User: The target is a nitrilase-related carbon-nitrogen hydrolase from Halobacteria.

Target sequence: MRMRQVATCQFEPAVGDTDSNIASIEKFARDLPDAVEFTVFPELCVTGYDLDIVQTQQFSIPGSMTERLSEVAHATETDLVVGLPEADGDSVYNSLVYISKSGVEATYRKQKLWGDEADQFDAGTTPVTVETSIGTLDYCCVTT

Starting nanobody binder, numbered sequentially along the chain: EVQLVESGGGLVQAGGSLRLSCVASGISHGLDNMAWYRQPPGNERDWVATIRGSMKAYADSVKGRFTVSRDNAKNTLYLQMNSLEPEDTATYYCWDTNLKIWGQGTLVTVSS

The two are predicted to dock like this:
């Protein structure tokens, strides 16, 4: 039985340049070994971590951005967990989205907001666990 | 001729640390897309970490404990391994993803 693996990725997104960030996600996921079935990317990696940019770049889930990410999951043959600012009505969330080639599988909204995040985002209220073929998805702390 | 030579393995107690090195020779354009793999005794070779440009990825089993890095001036790839556990016992190999070549490996033994 071949060991199935999760990759946790670190990169510095280009602030405000979603096309460049998606291209980086795709290139990196494509270079990971076939045994990696599940790749986790940083919080707000689609836009970069900049609270002013978040006010102008927000995404519906599901929507055109998650469709692009689902195409990346298909092309790279790995499921993705991707951070992005989520718009839902008048609310904006700091969300992690589990995306497969079939689309959005789960969404987690950051519950504990720090500093200026509370001015820009609403807090999530629902814990999320996701059963995958290799374990339970958990929230990753943001580090450099 | 391009060669990858790992070093830094050895015997260490659980909870300890080791730093592995992989020195590349014959490479003229740096260590852009490199990885570490490990092969536990009697098992298949498993992916550990990848570095490409400024991006890094880690297998879940080692995240937060292992750090991959490189020094292109020395043509050397590093793997810093902290908080070692007996399950980390393996022969560790470096891999050049662009050239598709393996190093010869360095043995790490973590005792309880």
């Amino acid at each position: 039985m071949r060991m199935r693996q999760v990759a946790t990725c670190q990169f510095e997104p280009a602030v405000g340049d979603t096309d460049s960030n998606i291209a980086s996600i795709e290139k990196f996921a494509r270079d990971l070994p076939d045994a990696v079935e599940f790749t986790v990317f940083p919080e707000l990696c689609v836009t970069g971590y900049d609270l002013d940019i978040v006010q102008t770049q927000q995404f519906s889930i599901p929507g055109s951005m998650t469709e692009r990410l689902s195409e990346v999951a298909h092309a790279t043959e790995t499921d993705l967990v991707v951070g992005l600012p989520e718009a839902d009505g008048d609310s904006v969330y700091n969300s992690l989205v589990y995306i497969s080639k079939s689309g959005v599988e789960a969404t987690y909204r950051k519950q504990k907001l720090w500093g200026d995040e509370a001015d820009q985002f609403d807090a999530g209220t629902t814990p999320v666990t996701v059963e995958t073929s290799i374990g339970t998805l958990d929230y990753c702390c943001v580090t450099t | 001729e391009v060669q990858l030579v790992e070093s830094g393995g050895g015997l260490v107690q659980a909870g300890g640390s080791l730093r592995l090195s992989c020195v590349a020779s014959g490479i003229s354009h740096g260590l852009d897309n490199m990885a570490w793999y490990r092969q536990p005794p009697g098992n298949e070779r498993d992916w550990v970490a990848t570095i490409r440009g400024s991006m890094k990825a880690y297998a879940d089993s080692v995240k937060g404990r292992f750090t991959v890095s490189r020094d292109n001036a020395k043509n050397t790839l590093y793997l810093q391994m902290n908080s070692l556990e007996p399950e980390d016992t393996a022969t560790y190999y470096c891999w050049d993803t662009n050239l598709k070549i393996w190093g010869q490996g360095t043995l790490v033994t973590v005792s309880s």

Nothing here comes from an assay: the structures and all effects on binding are a model's predictions.

How would you describe the impact of A to V at position 59 of the binder?

Model: Negligible, most likely. The binder's A59, in CDR2, only grazes the target's Q5 and V6. Valine is larger and rests against Q5, but the extra contact brings no clear predicted gain, so the starting design stays.

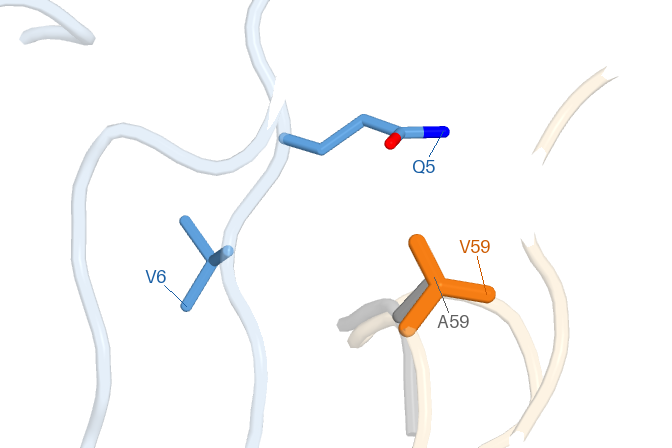
A to V at position 59 beside the target's Q5 and V6, with the old side chain gray, the new one orange and target residues blue. Only one of the repeated predictions is pictured each time, with dashes for its possible hydrogen bonds; some don't hold up in repeat predictions, and the text doesn't count them.

User: Does A to V at position 57 raise, lower or preserve binding?

Model: It is predicted to lower it sharply. The binder's A57, also in CDR2, tucks its methyl group against the target's C9 and F28. With valine, the model finds no reliable arrangement of the complex. Its neighbors K56 and Y58 form backbone hydrogen bonds with a target strand, so a branched side chain may push the two backbones apart. The edit is dropped.

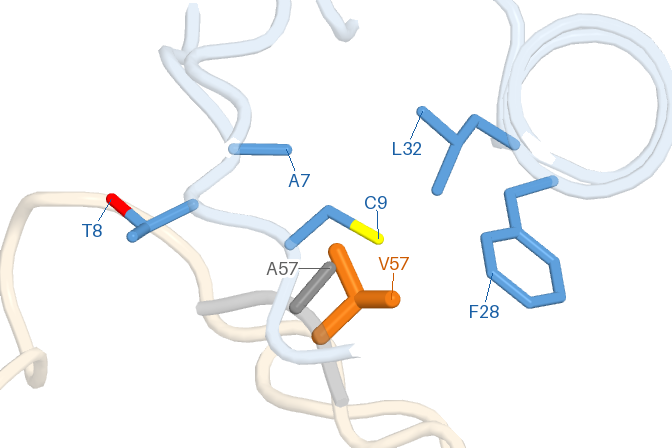
A to V at position 57, with the target's A7, T8, C9, F28 and L32.

User: Does S to Q at position 54 leave the binder's affinity intact?

Model: Yes, predicted affinity is intact. Serine at this CDR2 position scarcely reaches the target's Q10, and the longer glutamine does no more. The position seems peripheral, and the starting design remains the best design so far.

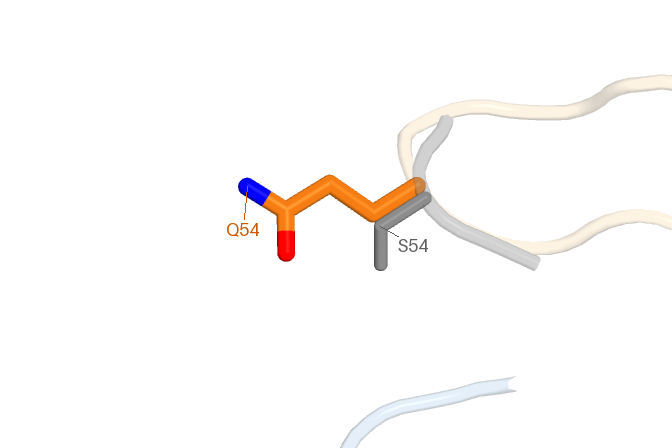
S to Q at position 54, with no target residue near enough to be drawn.

User: Does A to Y at position 57 weaken the interaction?

Model: Yes, the predicted interaction is far weaker. An aromatic ring could in principle stack with the target's F28, but this mutant has no dependable placement on the target. The space alanine occupies beside C9 and F28 is probably much too small for a ring, and alanine stays.

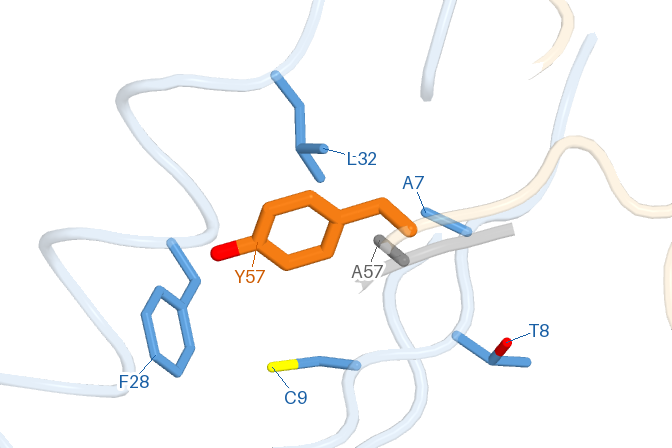
A to Y at position 57, shown with the target's A7, T8, C9, F28 and L32.

User: Does R to W at position 52 compromise recognition of the target?

Model: Yes, recognition is predicted to suffer. The binder's R52, in CDR2, forms a salt bridge with the target's D31, hydrogen bonds to the backbone of K27 and lies against F28 and D31. With tryptophan, the binding mode becomes uncertain. Either the lost polar contacts or the rigid bulk could be responsible, and this mutant cannot separate them. It is set aside.

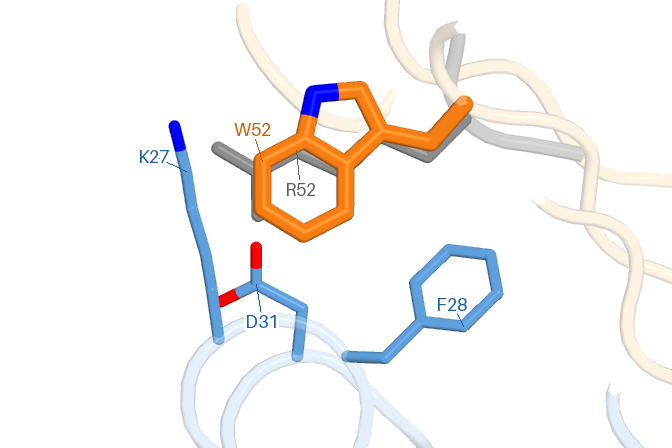
R to W at position 52, with the target's K27, F28 and D31.

User: What impact does A to S at position 57 have on binding?

Model: Strongly negative, most likely. Serine adds only a hydroxyl to the methyl that meets the target's C9 and F28, yet the model can no longer place the binder with confidence. A tight, nonpolar spot may offer that hydroxyl neither room nor a hydrogen-bond partner. The starting design stands.

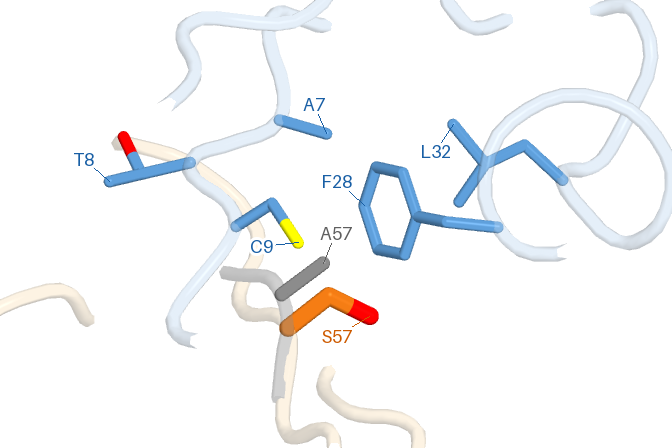
A to S at position 57, near the target's A7, T8, C9, F28 and L32.

User: Does T to K at position 50 raise, lower or preserve binding?

Model: It raises predicted binding. The binder's T50, in CDR2, sits against the target's F28 and L32. Lysine keeps the F28 contact and reaches D31 instead of L32, while the binder's M55 gains a contact with the target's C9. Lysine's long hydrocarbon stem can lie along a ring, and its positive tip may suit the area around the acidic D31, although no salt bridge appears. This mutant becomes the best design so far.

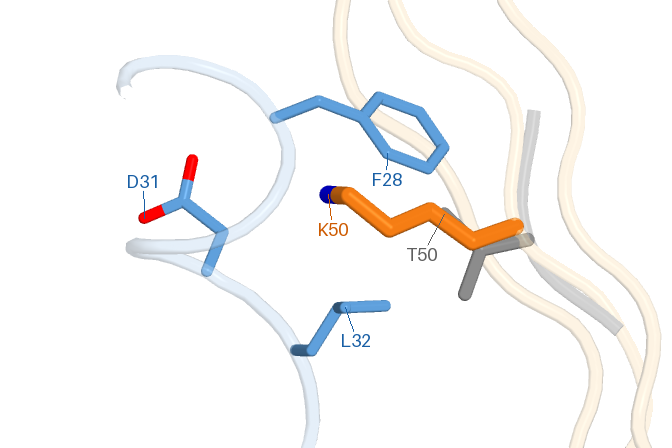
T to K at position 50, with the target's F28, D31 and L32.

User: With K50 in place, does A to G at position 57 leave affinity intact?

Model: Predicted affinity actually increases. Without the methyl group, position 57 only brushes the target's T8, C9 and F28, and nearby contacts rearrange. The binder's K50 gains a hydrogen bond to the backbone of F28 and lets go of D31. Its M55 trades the target's C9 for K27, and its R52 comes off F28.

My inference is that even alanine crowds this spot, and glycine lets CDR2 settle more comfortably. G57 is carried forward with K50.

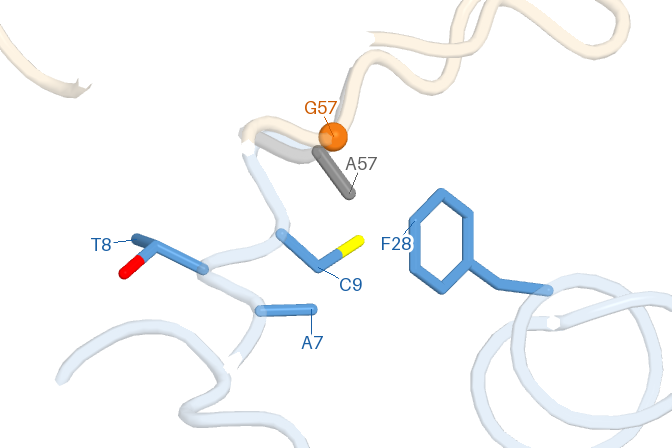
A to G at position 57, with the target's A7, T8, C9 and F28.

User: Does G to S at position 57 weaken the interaction?

Model: Yes, the model expects it to weaken greatly. Glycine's light touch on the target's T8, C9 and F28 gives way to an unresolved binding mode. Serine is thus poorly tolerated with either T or K at binder position 50, which fits a shortage of room. Glycine stays.

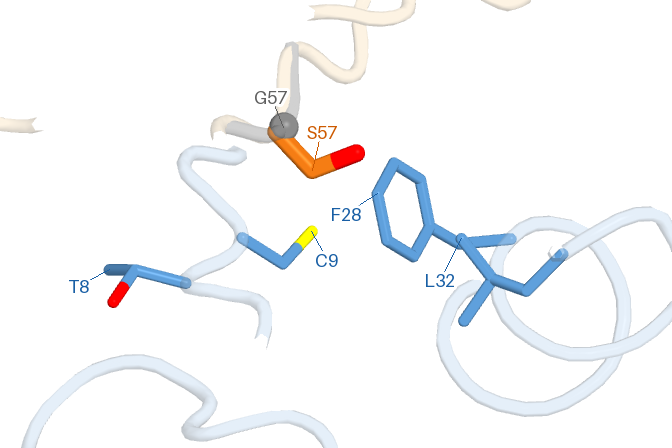
G to S at position 57, laid onto the earlier design's pose, with the target's T8, C9, F28 and L32.

User: Now that the binder has K50 and G57, does A to V at position 59 compromise recognition?

Model: No, predicted recognition improves. As before, alanine hardly meets the target's Q5 and V6, while valine leans on Q5. The same contact made no clear difference in the starting design, so the contacts alone don't explain the gain. Perhaps it only pays once the rest of CDR2 sits differently. V59 joins the best design so far.

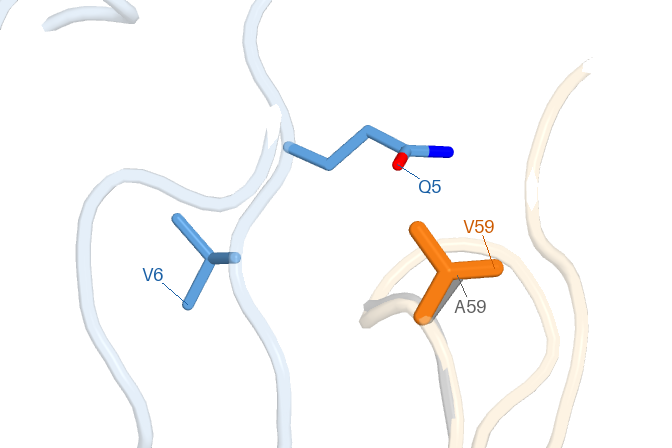
A to V at position 59 in the binder carrying K50 and G57, with the target's Q5 and V6.

User: How would you describe the impact of K to Y at position 50?

Model: Very negative, most likely. In the best design so far, K50 lies along the target's F28 and hydrogen bonds to the backbones of F28 and R30. Tyrosine still touches F28, but replaces those bonds with a contact and a hydrogen bond to D31. Elsewhere, the binder's Y37 loses the target's P33, its R45 gains a backbone hydrogen bond to the target's R2, and its R52 no longer sits near the like charge of the target's K27.

Those gains apparently do not compensate. The target's helix ends around F28, and a flexible, positive side chain probably suits the backbone carbonyls there better than a stiff ring does. Lysine is kept.

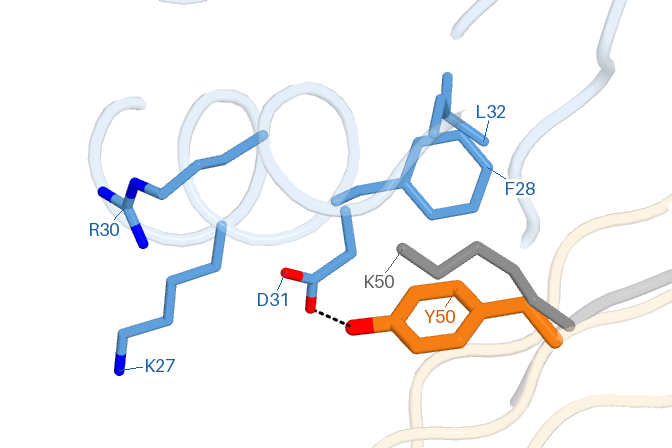
K to Y at position 50, with the target's K27, F28, R30, D31 and L32.

User: Does G to V at position 57 raise, lower or preserve binding?

Model: It lowers it severely, by the prediction. Valine puts a branched group where glycine just skims the target's T8, C9 and F28, and again no trustworthy complex emerges. The edits adopted since the start do not seem to have opened any room, so G57 remains.

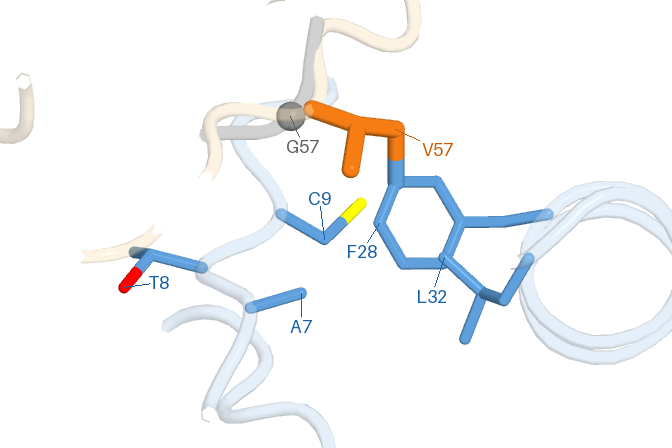
G to V at position 57, with the target's A7, T8, C9, F28 and L32.

User: Does K to P at position 56 leave affinity intact?

Model: No, predicted affinity drops steeply. The binder's K56, in CDR2, pairs backbone to backbone with the target's Q10, and the proline mutant finds no settled position on the target. Proline has no amide hydrogen to donate and restricts the chain's shape, either of which could break that pairing. The edit is not kept.

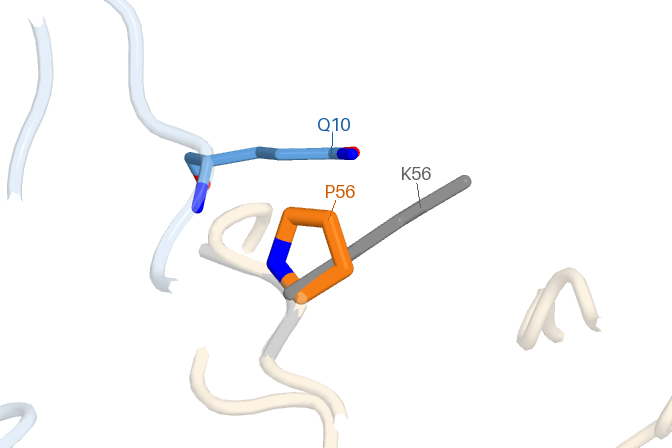
K to P at position 56, laid onto the earlier design's pose, with the target's Q10.

User: Does R to V at position 52 weaken the interaction?

Model: No, the modelled interaction tightens. The binder's R52 has a salt bridge with the target's D31 and a backbone hydrogen bond with K27, but it also lies against K27, bringing positive charges together. Valine gives up the polar bonds, removes that repulsion and nestles against both K27 and F28.

So the salt bridge is dispensable in this design. A compact nonpolar group seems to suit the spot, which suggests that tryptophan's earlier trouble was its bulk. This mutant is now the best design so far.

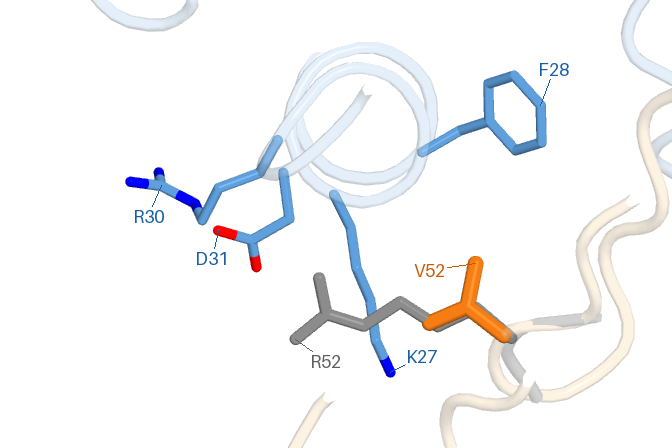
R to V at position 52, with the target's K27, F28, R30 and D31.

User: Does V to S at position 52 compromise recognition?

Model: Yes, the model expects poorer recognition. Valine fits against the target's K27 and F28, whereas the smaller, polar serine loses F28 and only glances off K27. Serine is uncharged too, so valine's advantage over it probably comes from nonpolar contact. Valine stays.

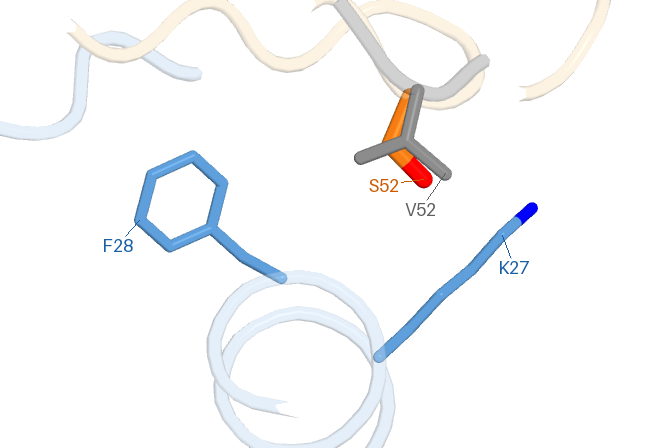
V to S at position 52, with the target's K27 and F28.

User: Which design is best overall?

Model: The one with T to K at position 50, R to V at position 52, A to G at position 57 and A to V at position 59, all in CDR2. It is predicted to bind far better than the start, with a confidently modelled interface.

Its sequence is: EVQLVESGGGLVQAGGSLRLSCVASGISHGLDNMAWYRQPPGNERDWVAKIVGSMKGYVDSVKGRFTVSRDNAKNTLYLQMNSLEPEDTATYYCWDTNLKIWGQGTLVTVSS

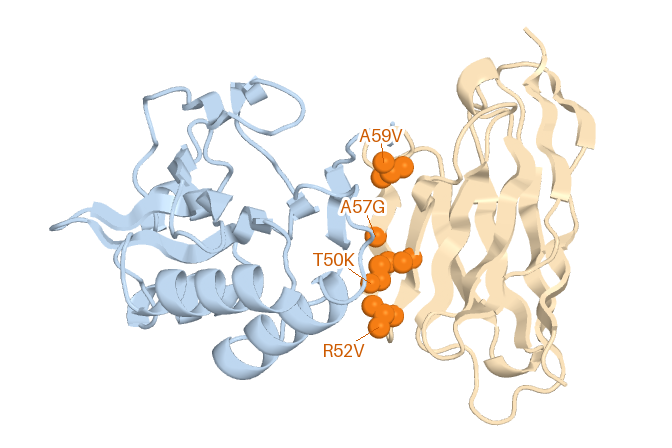
The whole final complex, with the target pale blue, the binder pale orange and the side chains that differ from the start as orange spheres.

User: What does this target want from a binder?

Model: The predictions favor a binder that pairs its backbone with the target's strand while covering the neighboring helix. The binder's K56, Y58 and D60 make backbone hydrogen bonds with the target's Q10, T8 and V6, respectively. In the framework, W47 bonds to Q5 and covers A7, L32, P33 and V36, while E44 and D46 form salt bridges with the target's R2. On the helix side, the binder's M55 lies against F11, S24, K27 and F28. Of these binder positions only 56 is varied, so the importance of the others is inferred from the structure.

The favored side chains are a flexible, positive lysine at binder position 50 to reach the target's backbone at F28 and R30, and a compact, nonpolar valine at 52 against K27 and F28. Position 57 does best with glycine, and valine at 59 helps once K50 and G57 are present. Position 54 appears indifferent between serine and glutamine.

The predictions argue against anything larger than alanine at 57, proline at 56, bulky aromatic rings at 50 or 52, and a small polar residue in place of valine at 52.